Target, an amino acid thiolation domain containing protein from Actinomycetes: MPEEGHHATDAGGSGAADRTAADRTAAEQVIGQIWEELLAIDPPERDSRFFAVGGDSITCVRFVALACRRGVRITLRDVLVDDRLHAIAERAGHTADLP

Starting design, an 81-residue minibinder: SEEEIIEELKEIIKNPPKSKEEFEEKLKIVQMKFAEYLLEQYKEAGIDDYEQPLSKEQREAIEVFRRLIREAKKRLEKFDQ

Backbone model:
């Protein structure tokens, strides 16, 4: 039986307001901000590659460290396997939440 | 060793791969080797925030490596020209 609501759905908006977190995860936002700051570039696209947009060995180490400080755990291996922004974000863990 | 990684980069510049894609991949690999070297140096020094300076010799190696990478990327751009 569906949860048929006499409930005043007027109070909720969760379904409508939830534009689905749509195309952008919190991890992608953090990574993009770090690349902007670290590399002095315009906002990257989801498929931008770290080494193609100006990243190098030194900035890679700093990127990993900054991400961790902001709660997004990234390793050098994550970048090596696929240095596209969204791909790194998909591999990233959360330092604050993960055991 | 950092010397071996720097020599590997010099060799790539001297004898670049025939395709742009191979050149990009070799540069990515050597850059990741250097990144691993840097991370190892920070670990050995007991540095976990990476804001503390490395030794003078290590900073000099970084400068050499960055200069060579800049040169390599200029050659990579010529593949498009």
């Amino acid at each position: 039986m569906p949860e048929e609501g006499h409930h005043a759905t007027d109070a909720g908006g969760s379904g409508a307001a939830d534009r689905t977190a749509a195309d952008r995860t919190a991890a992608e936002q953090v990574i993009g901000q770090i690349w902007e700051e670290l590399l002095a570039i315009d906002p990257p696209e989801r498929d931008s590659r770290f080494f193609a947009v100006g990243g190098d060995s030194i900035t890679c180490v700093r990127f990993v460290a900054l991400a961790c400080r902001r709660g997004v755990r990234i390793t050098l291996r994550d970048v090596l396997v696929d240095d596209r922004l969204h791909a790194i974000a998909e591999r990233a863990g959360h330092t604050a939440d993960l055991p | 060793s950092e010397e071996e990684i720097i020599e590997e980069l010099k060799e790539i510049i001297k004898n670049p791969p025939k395709s742009k894609e191979e050149f990009e991949e070799k540069l990515k690999i050597v850059q990741m080797k250097f990144a691993e070297y840097l991370l190892e140096q920070y670990k050995e020094a007991g540095i976990d925030d990476y804001e503390q300076p490395l030794s003078k010799e290590q900073r000099e190696a970084i400068e050499v490596f960055r200069r060579l990478i800049r040169e390599a990327k200029k050659r990579l751009e010529k593949f498009d020209q």

The site is mostly helical. The target offers a hydrophobic patch of Phe51, Leu76 and Leu80, and a neighbouring stretch where Ile58, Val61 and Ala65 lie among polar Asp56, Ser57 and Arg62. The binder lays helix 2 across both, with further contacts from the following loop and helix 3. All structures and outcomes here are computed, not measured. Each trial mutates the best design so far, called the template.

Trial 1 is I29V, at a helix 2 isoleucine with no lasting target contact. The predicted outcome is no real change in binding. Val29 does not engage the target either, so the lost methyl group probably has little to affect. The template stays.

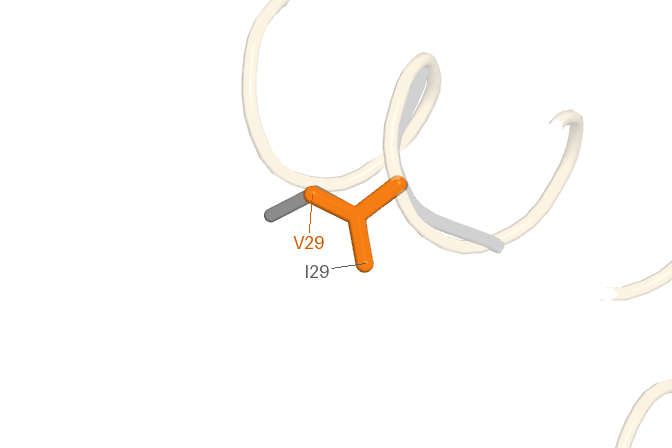
I29V, with the old side chain gray and the new one orange; target residues, blue in close-ups, are too distant to be drawn here. The close-ups each come from a single predicted structure, whose polar contacts are dashed; the text counts only contacts that most of the models share.

Trial 2 is M32V, in helix 2, where Met32 rests against the target's Phe51, Cys60, Leu76 and Leu80. Carrying M32V, the design is predicted to bind more strongly, and it becomes the template. Val32 gives up Cys60 but keeps the rest. Binder Lys28, Ile29 and Leu38 now reach target Asp83, Leu80 and Ser57, respectively, while binder Gln31 and Phe34 shed some contacts. A compact side chain may let the helix settle better on the hydrophobic patch.

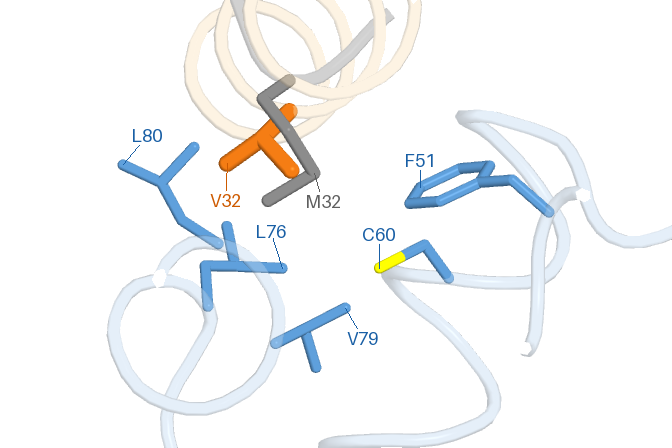
M32V beside target Phe51, Cys60, Leu76, Val79 and Leu80.

For trial 3, consider L39I, at a helix 2 leucine that only grazes target Val61 and Leu76. It tends to leave predicted binding alone and is not kept. Ile39 sits more firmly against both, but binder Val32 loses target Leu76, so the gains and losses may cancel.

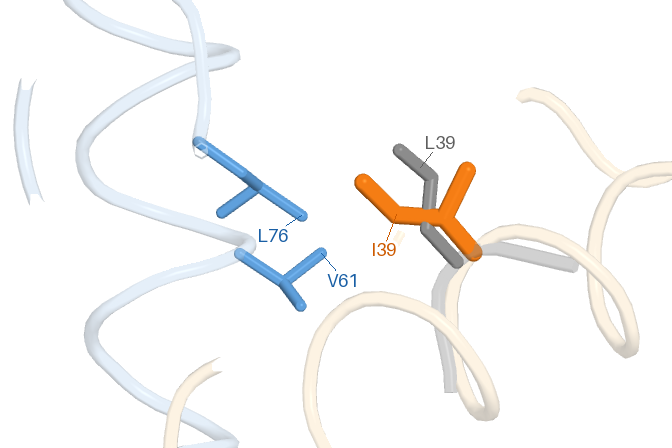
L39I beside target Val61 and Leu76.

Trial 4 is K18E/V32F/R66S. Loop residue Lys18 has no stable target contact, Val32 lies against target Phe51, Leu76 and Leu80, and Arg66 in helix 3 brushes target Asp56 and Ile58. The outcome is a large predicted loss of binding, and the template stands. Phe32 meets target Leu76, Arg77 and Leu80 but not Phe51, and the contacts that binder Lys28 and Ile29 gained with valine disappear. Ser66 only skims Asp56. The ring may be too bulky for the patch, though its effect cannot be separated from the other mutations.

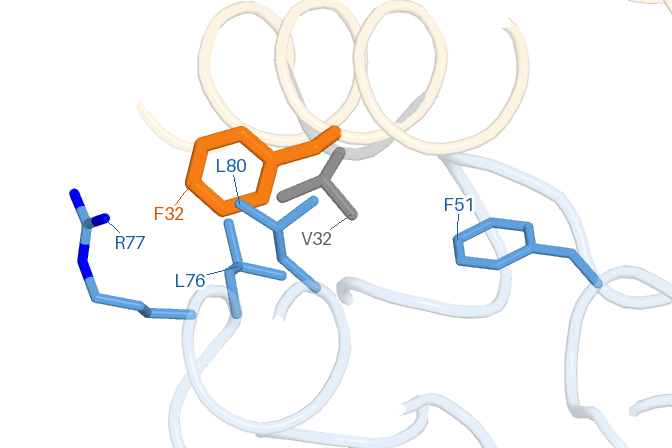
V32F among target Phe51, Leu76, Arg77 and Leu80.

Trial 5 is Y50L, in the loop after helix 2, where Tyr50 covers target Val61 and Ala65. With Y50L, the design is expected to bind no differently from the template, which stays. Leu50 keeps Val61 and trades Ala65 for target Arg62, suggesting that an aliphatic side chain can serve here about as well as a ring.

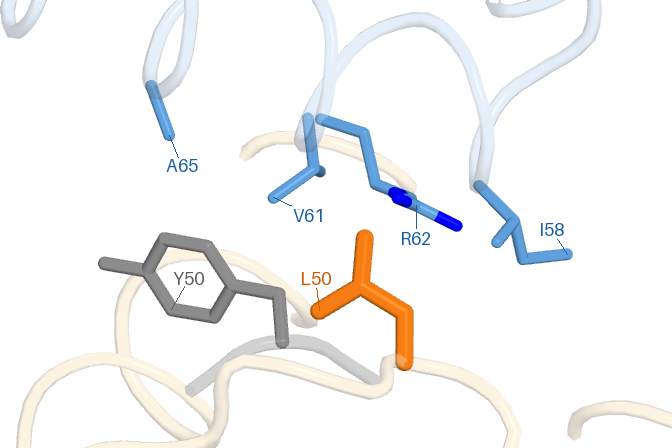
Y50L with target Ile58, Val61, Arg62 and Ala65.

Trial 6 brings L38Q/Y50K/R66V. Leu38 in helix 2 touches target Ser57 and Ile58, Tyr50 lies on target Val61 and Ala65, and Arg66 has slight contact with target Asp56 and Ile58. The combination sharply worsens predicted binding and is dropped. The binder can no longer be placed reliably, so its new contacts are unknown. Putting polar groups over hydrophobic Ile58 and Val61 is a plausible cause, but no single mutation can be blamed.

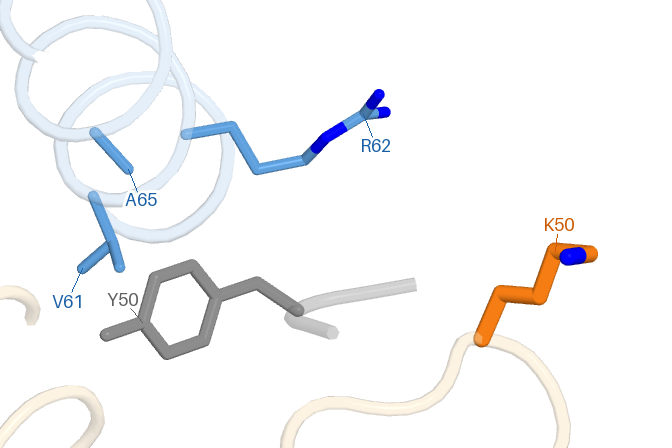
Y50K, with the variant laid onto the template's pose, near target Val61, Arg62 and Ala65.

Trial 7 is Y50F, removing the hydroxyl from the ring over target Val61 and Ala65. The computed outcome is essentially unchanged binding, and tyrosine stays. Phe50 holds the same partners, and its backbone hydrogen-bonds to target Arg62. The hydroxyl appears dispensable.

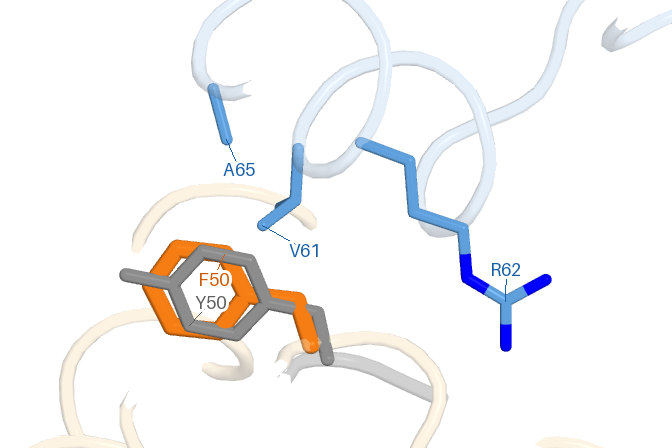
Y50F beside target Val61, Arg62 and Ala65.

Trial 8 is Q31T, in helix 2. Gln31 leans on target Phe51 and hydrogen-bonds through its backbone to target Ser57. Carrying Q31T, the binder is predicted to match the template, and the mutation is set aside. Thr31 preserves both interactions and adds packing against target Asp56 and Ser57. A backbone bond needs no particular side chain, which may explain the tolerance.

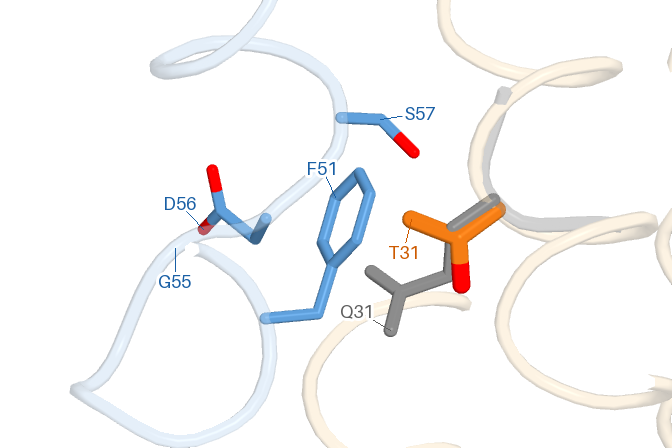
Q31T with target Phe51, Gly55, Asp56 and Ser57.

For trial 9, consider I5L/I29E/V32M. Ile5 in helix 1 has no regular target partner, Ile29 touches target Leu80, and Val32 spans target Phe51, Leu76 and Leu80. Modelled binding worsens greatly, so the template is retained. Leu5 and Glu29 make no lasting contact, Met32 reaches only Leu80, and binder Lys28 loses its hydrogen bond to that residue's backbone. Restoring methionine undoes the gain of trial 2, and a carboxylate near the hydrophobic patch may add to the cost.

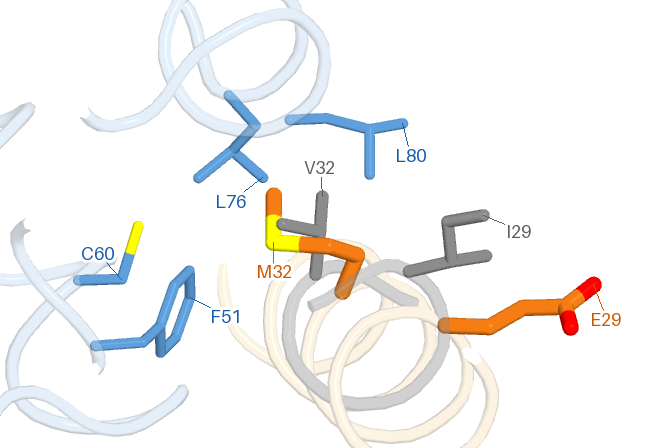
V32M and I29E with target Phe51, Cys60, Leu76 and Leu80.

Trial 10 is E2D, at a helix 1 glutamate outside the interface. The predicted outcome is no appreciable change in binding, and the template stays. Asp2 keeps the charge and likewise does not engage the target.

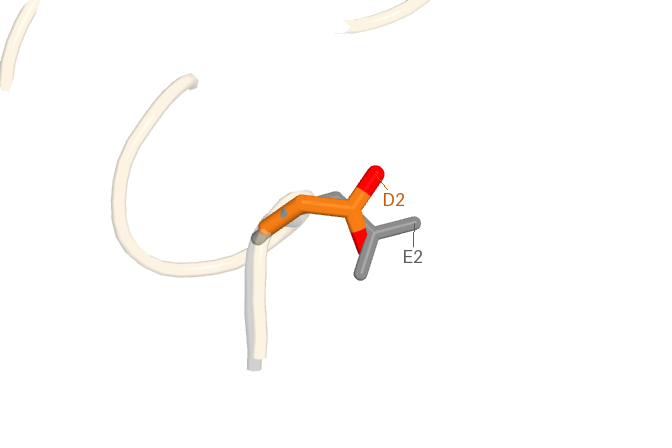
E2D, with no target residue near enough to draw.

Trial 11 is Q31H, again replacing the glutamine that meets target Phe51 and Ser57. With histidine, the design is expected to bind much like the template and is not adopted. His31 keeps the existing contacts, touches target Asp56, and adds hydrogen bonds to the backbone and side chain of Ser57. These bonds may only repay the cost of taking polar groups out of water.

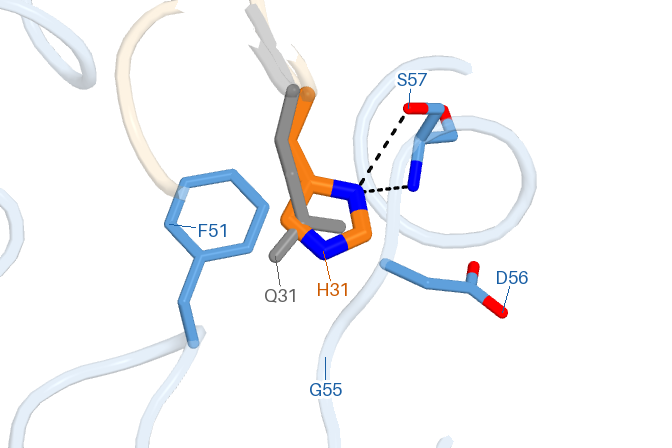
Q31H beside target Phe51, Gly55, Asp56 and Ser57.

For trial 12, take F34H, at a helix 2 ring resting on target Ser57. It tends to leave computed binding where it is, and Phe34 stays. His34 still lies against Ser57 and now hydrogen-bonds to it, while the backbone of binder Gln31 loses its bond to that serine. One polar interaction seems to replace another.

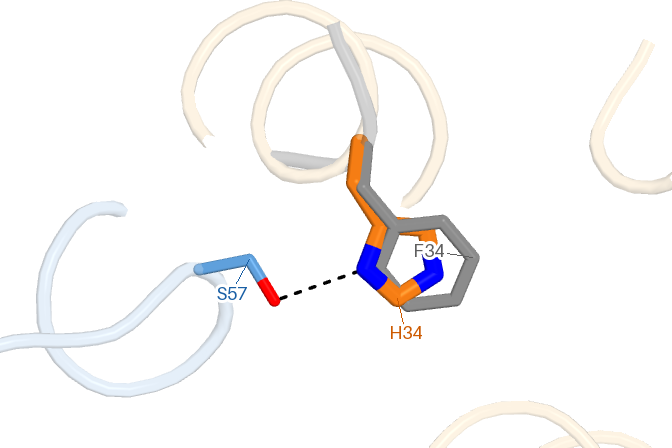
F34H beside target Ser57.

Trial 13 is I62K, in helix 3, where the binder's Ile62 meets the target's Ile58. The outcome is a predicted loss of binding, so isoleucine remains. Lys62 still touches Ile58, and the contacts alone do not explain the drop. A flexible, charged side chain may be a poorer partner for that hydrophobic residue.

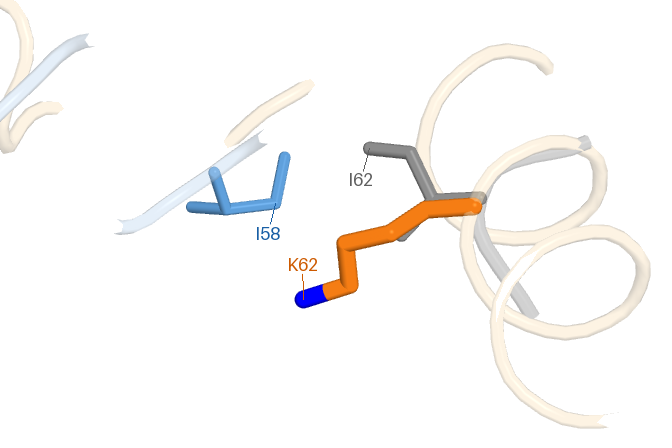
I62K beside target Ile58.

Trial 14 is E2D/V32L/D48E. Glu2 and loop residue Asp48 have no persistent target contacts, while Val32 sits on target Phe51, Leu76 and Leu80. Carrying these mutations, the design is predicted to be a weaker binder than the template and is discarded. Leu32 keeps valine's partners and adds target Val79, the Glu48 backbone hydrogen-bonds to target Arg69, and Asp2 stays out of contact. E2D is neutral alone, so suspicion falls on the other two. A penalty for size at position 32 would fit the methionine and phenylalanine results, but D48E is not excluded.

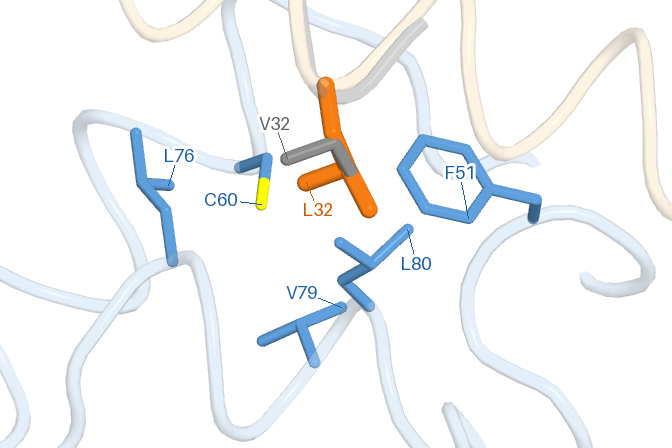
V32L among target Phe51, Cys60, Leu76, Val79 and Leu80.

For trial 15, consider Q31N/L38I/E51D. Gln31 contacts target Phe51 and Ser57, Leu38 contacts target Ser57 and Ile58, and the binder's loop residue Glu51 lies against target Arg62. The set improves predicted binding and becomes the template. Asn31 adds hydrogen bonds to the backbone and side chain of Ser57, Ile38 extends its packing to target Val61, and Asp51 forms a salt bridge with Arg62. Better hydrophobic coverage and charge pairing may both help, though no mutation is tested alone. His31 makes similar bonds without a gain, so those of Asn31 may not be the whole explanation.

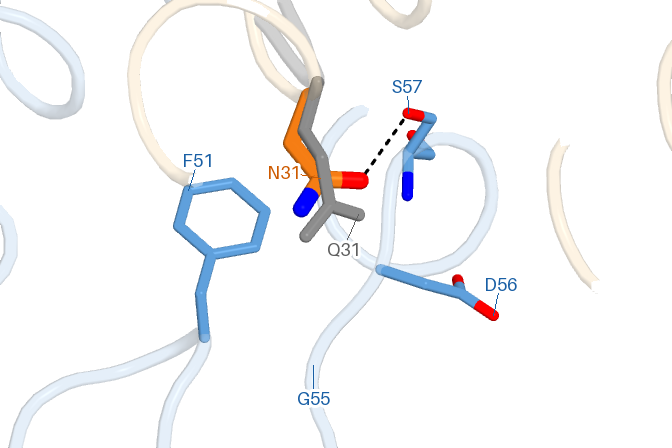
Q31N with target Phe51, Gly55, Asp56 and Ser57.

Trial 16 is K28Y/E36V/L39V, all in helix 2. Lys28 lies against target Phe51, Leu80 and Asp83 and hydrogen-bonds to the Leu80 backbone. Glu36 touches target Leu76, and Leu39 touches target Val61. The predicted outcome is a large loss of binding, and the template stays. No dependable binding arrangement emerges from which to read contacts. Tyrosine may be unable to replace a slender, positive lysine near Asp83, and the shorter valines may lose reach, but these effects are not separated.

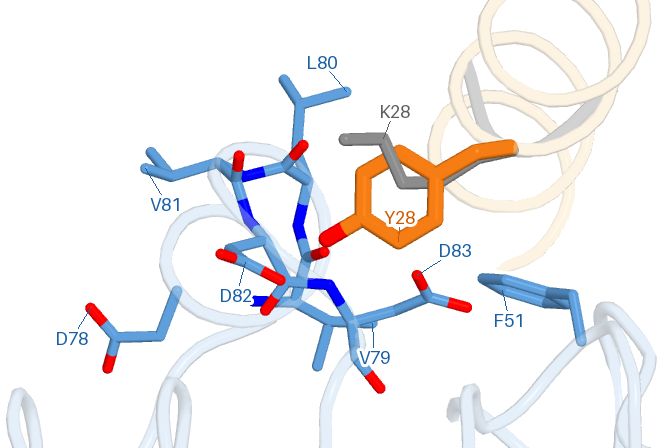
K28Y, with the variant laid onto the template's pose, near target Phe51, Leu80, Asp82 and Asp83.

The best design comes from trial 15 and carries Q31N/M32V/L38I/E51D relative to the start. It is predicted to bind far better than the starting design, with a confidently modelled interface.

Final sequence: SEEEIIEELKEIIKNPPKSKEEFEEKLKIVNVKFAEYILEQYKEAGIDDYDQPLSKEQREAIEVFRRLIREAKKRLEKFDQ

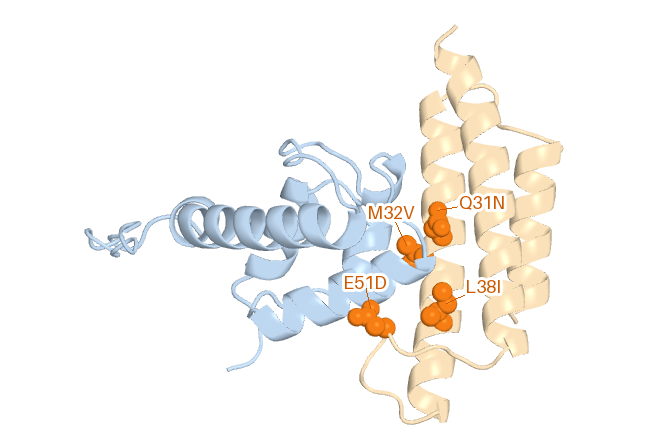
The whole final complex, with the target pale blue, the binder pale orange and the side chains that differ from the start as orange spheres.

The predictions favor an interface carried by binder helix 2. The clearest preference is for compact valine at position 32, against target Phe51, Leu76 and Leu80, with binder Lys28, Ile29 and Ala35 around it. Position 31 holds target Ser57 through its backbone and accepts several polar side chains. Hydrophobic residues at binder positions 38, 39, 50 and 62 cover the surface around target Ile58 and Val61, with tyrosine, phenylalanine and leucine all serving at 50. Binder Asn31, Ile38 and Asp51 are favored as a set, and in the best design salt bridges join binder Asp51 to target Arg62 and binder Arg66 to target Asp56.

The predictions disfavor methionine at binder position 32 and lysine at 62. Less certainly, because the mutations come in groups, they argue against other large residues at 32, polar or charged residues at 29, 38 and 50, and replacing Lys28 or Arg66. An added contact or hydrogen bond often brings no predicted gain, so side-chain size and a chemical match to the target surface appear to be the better guides.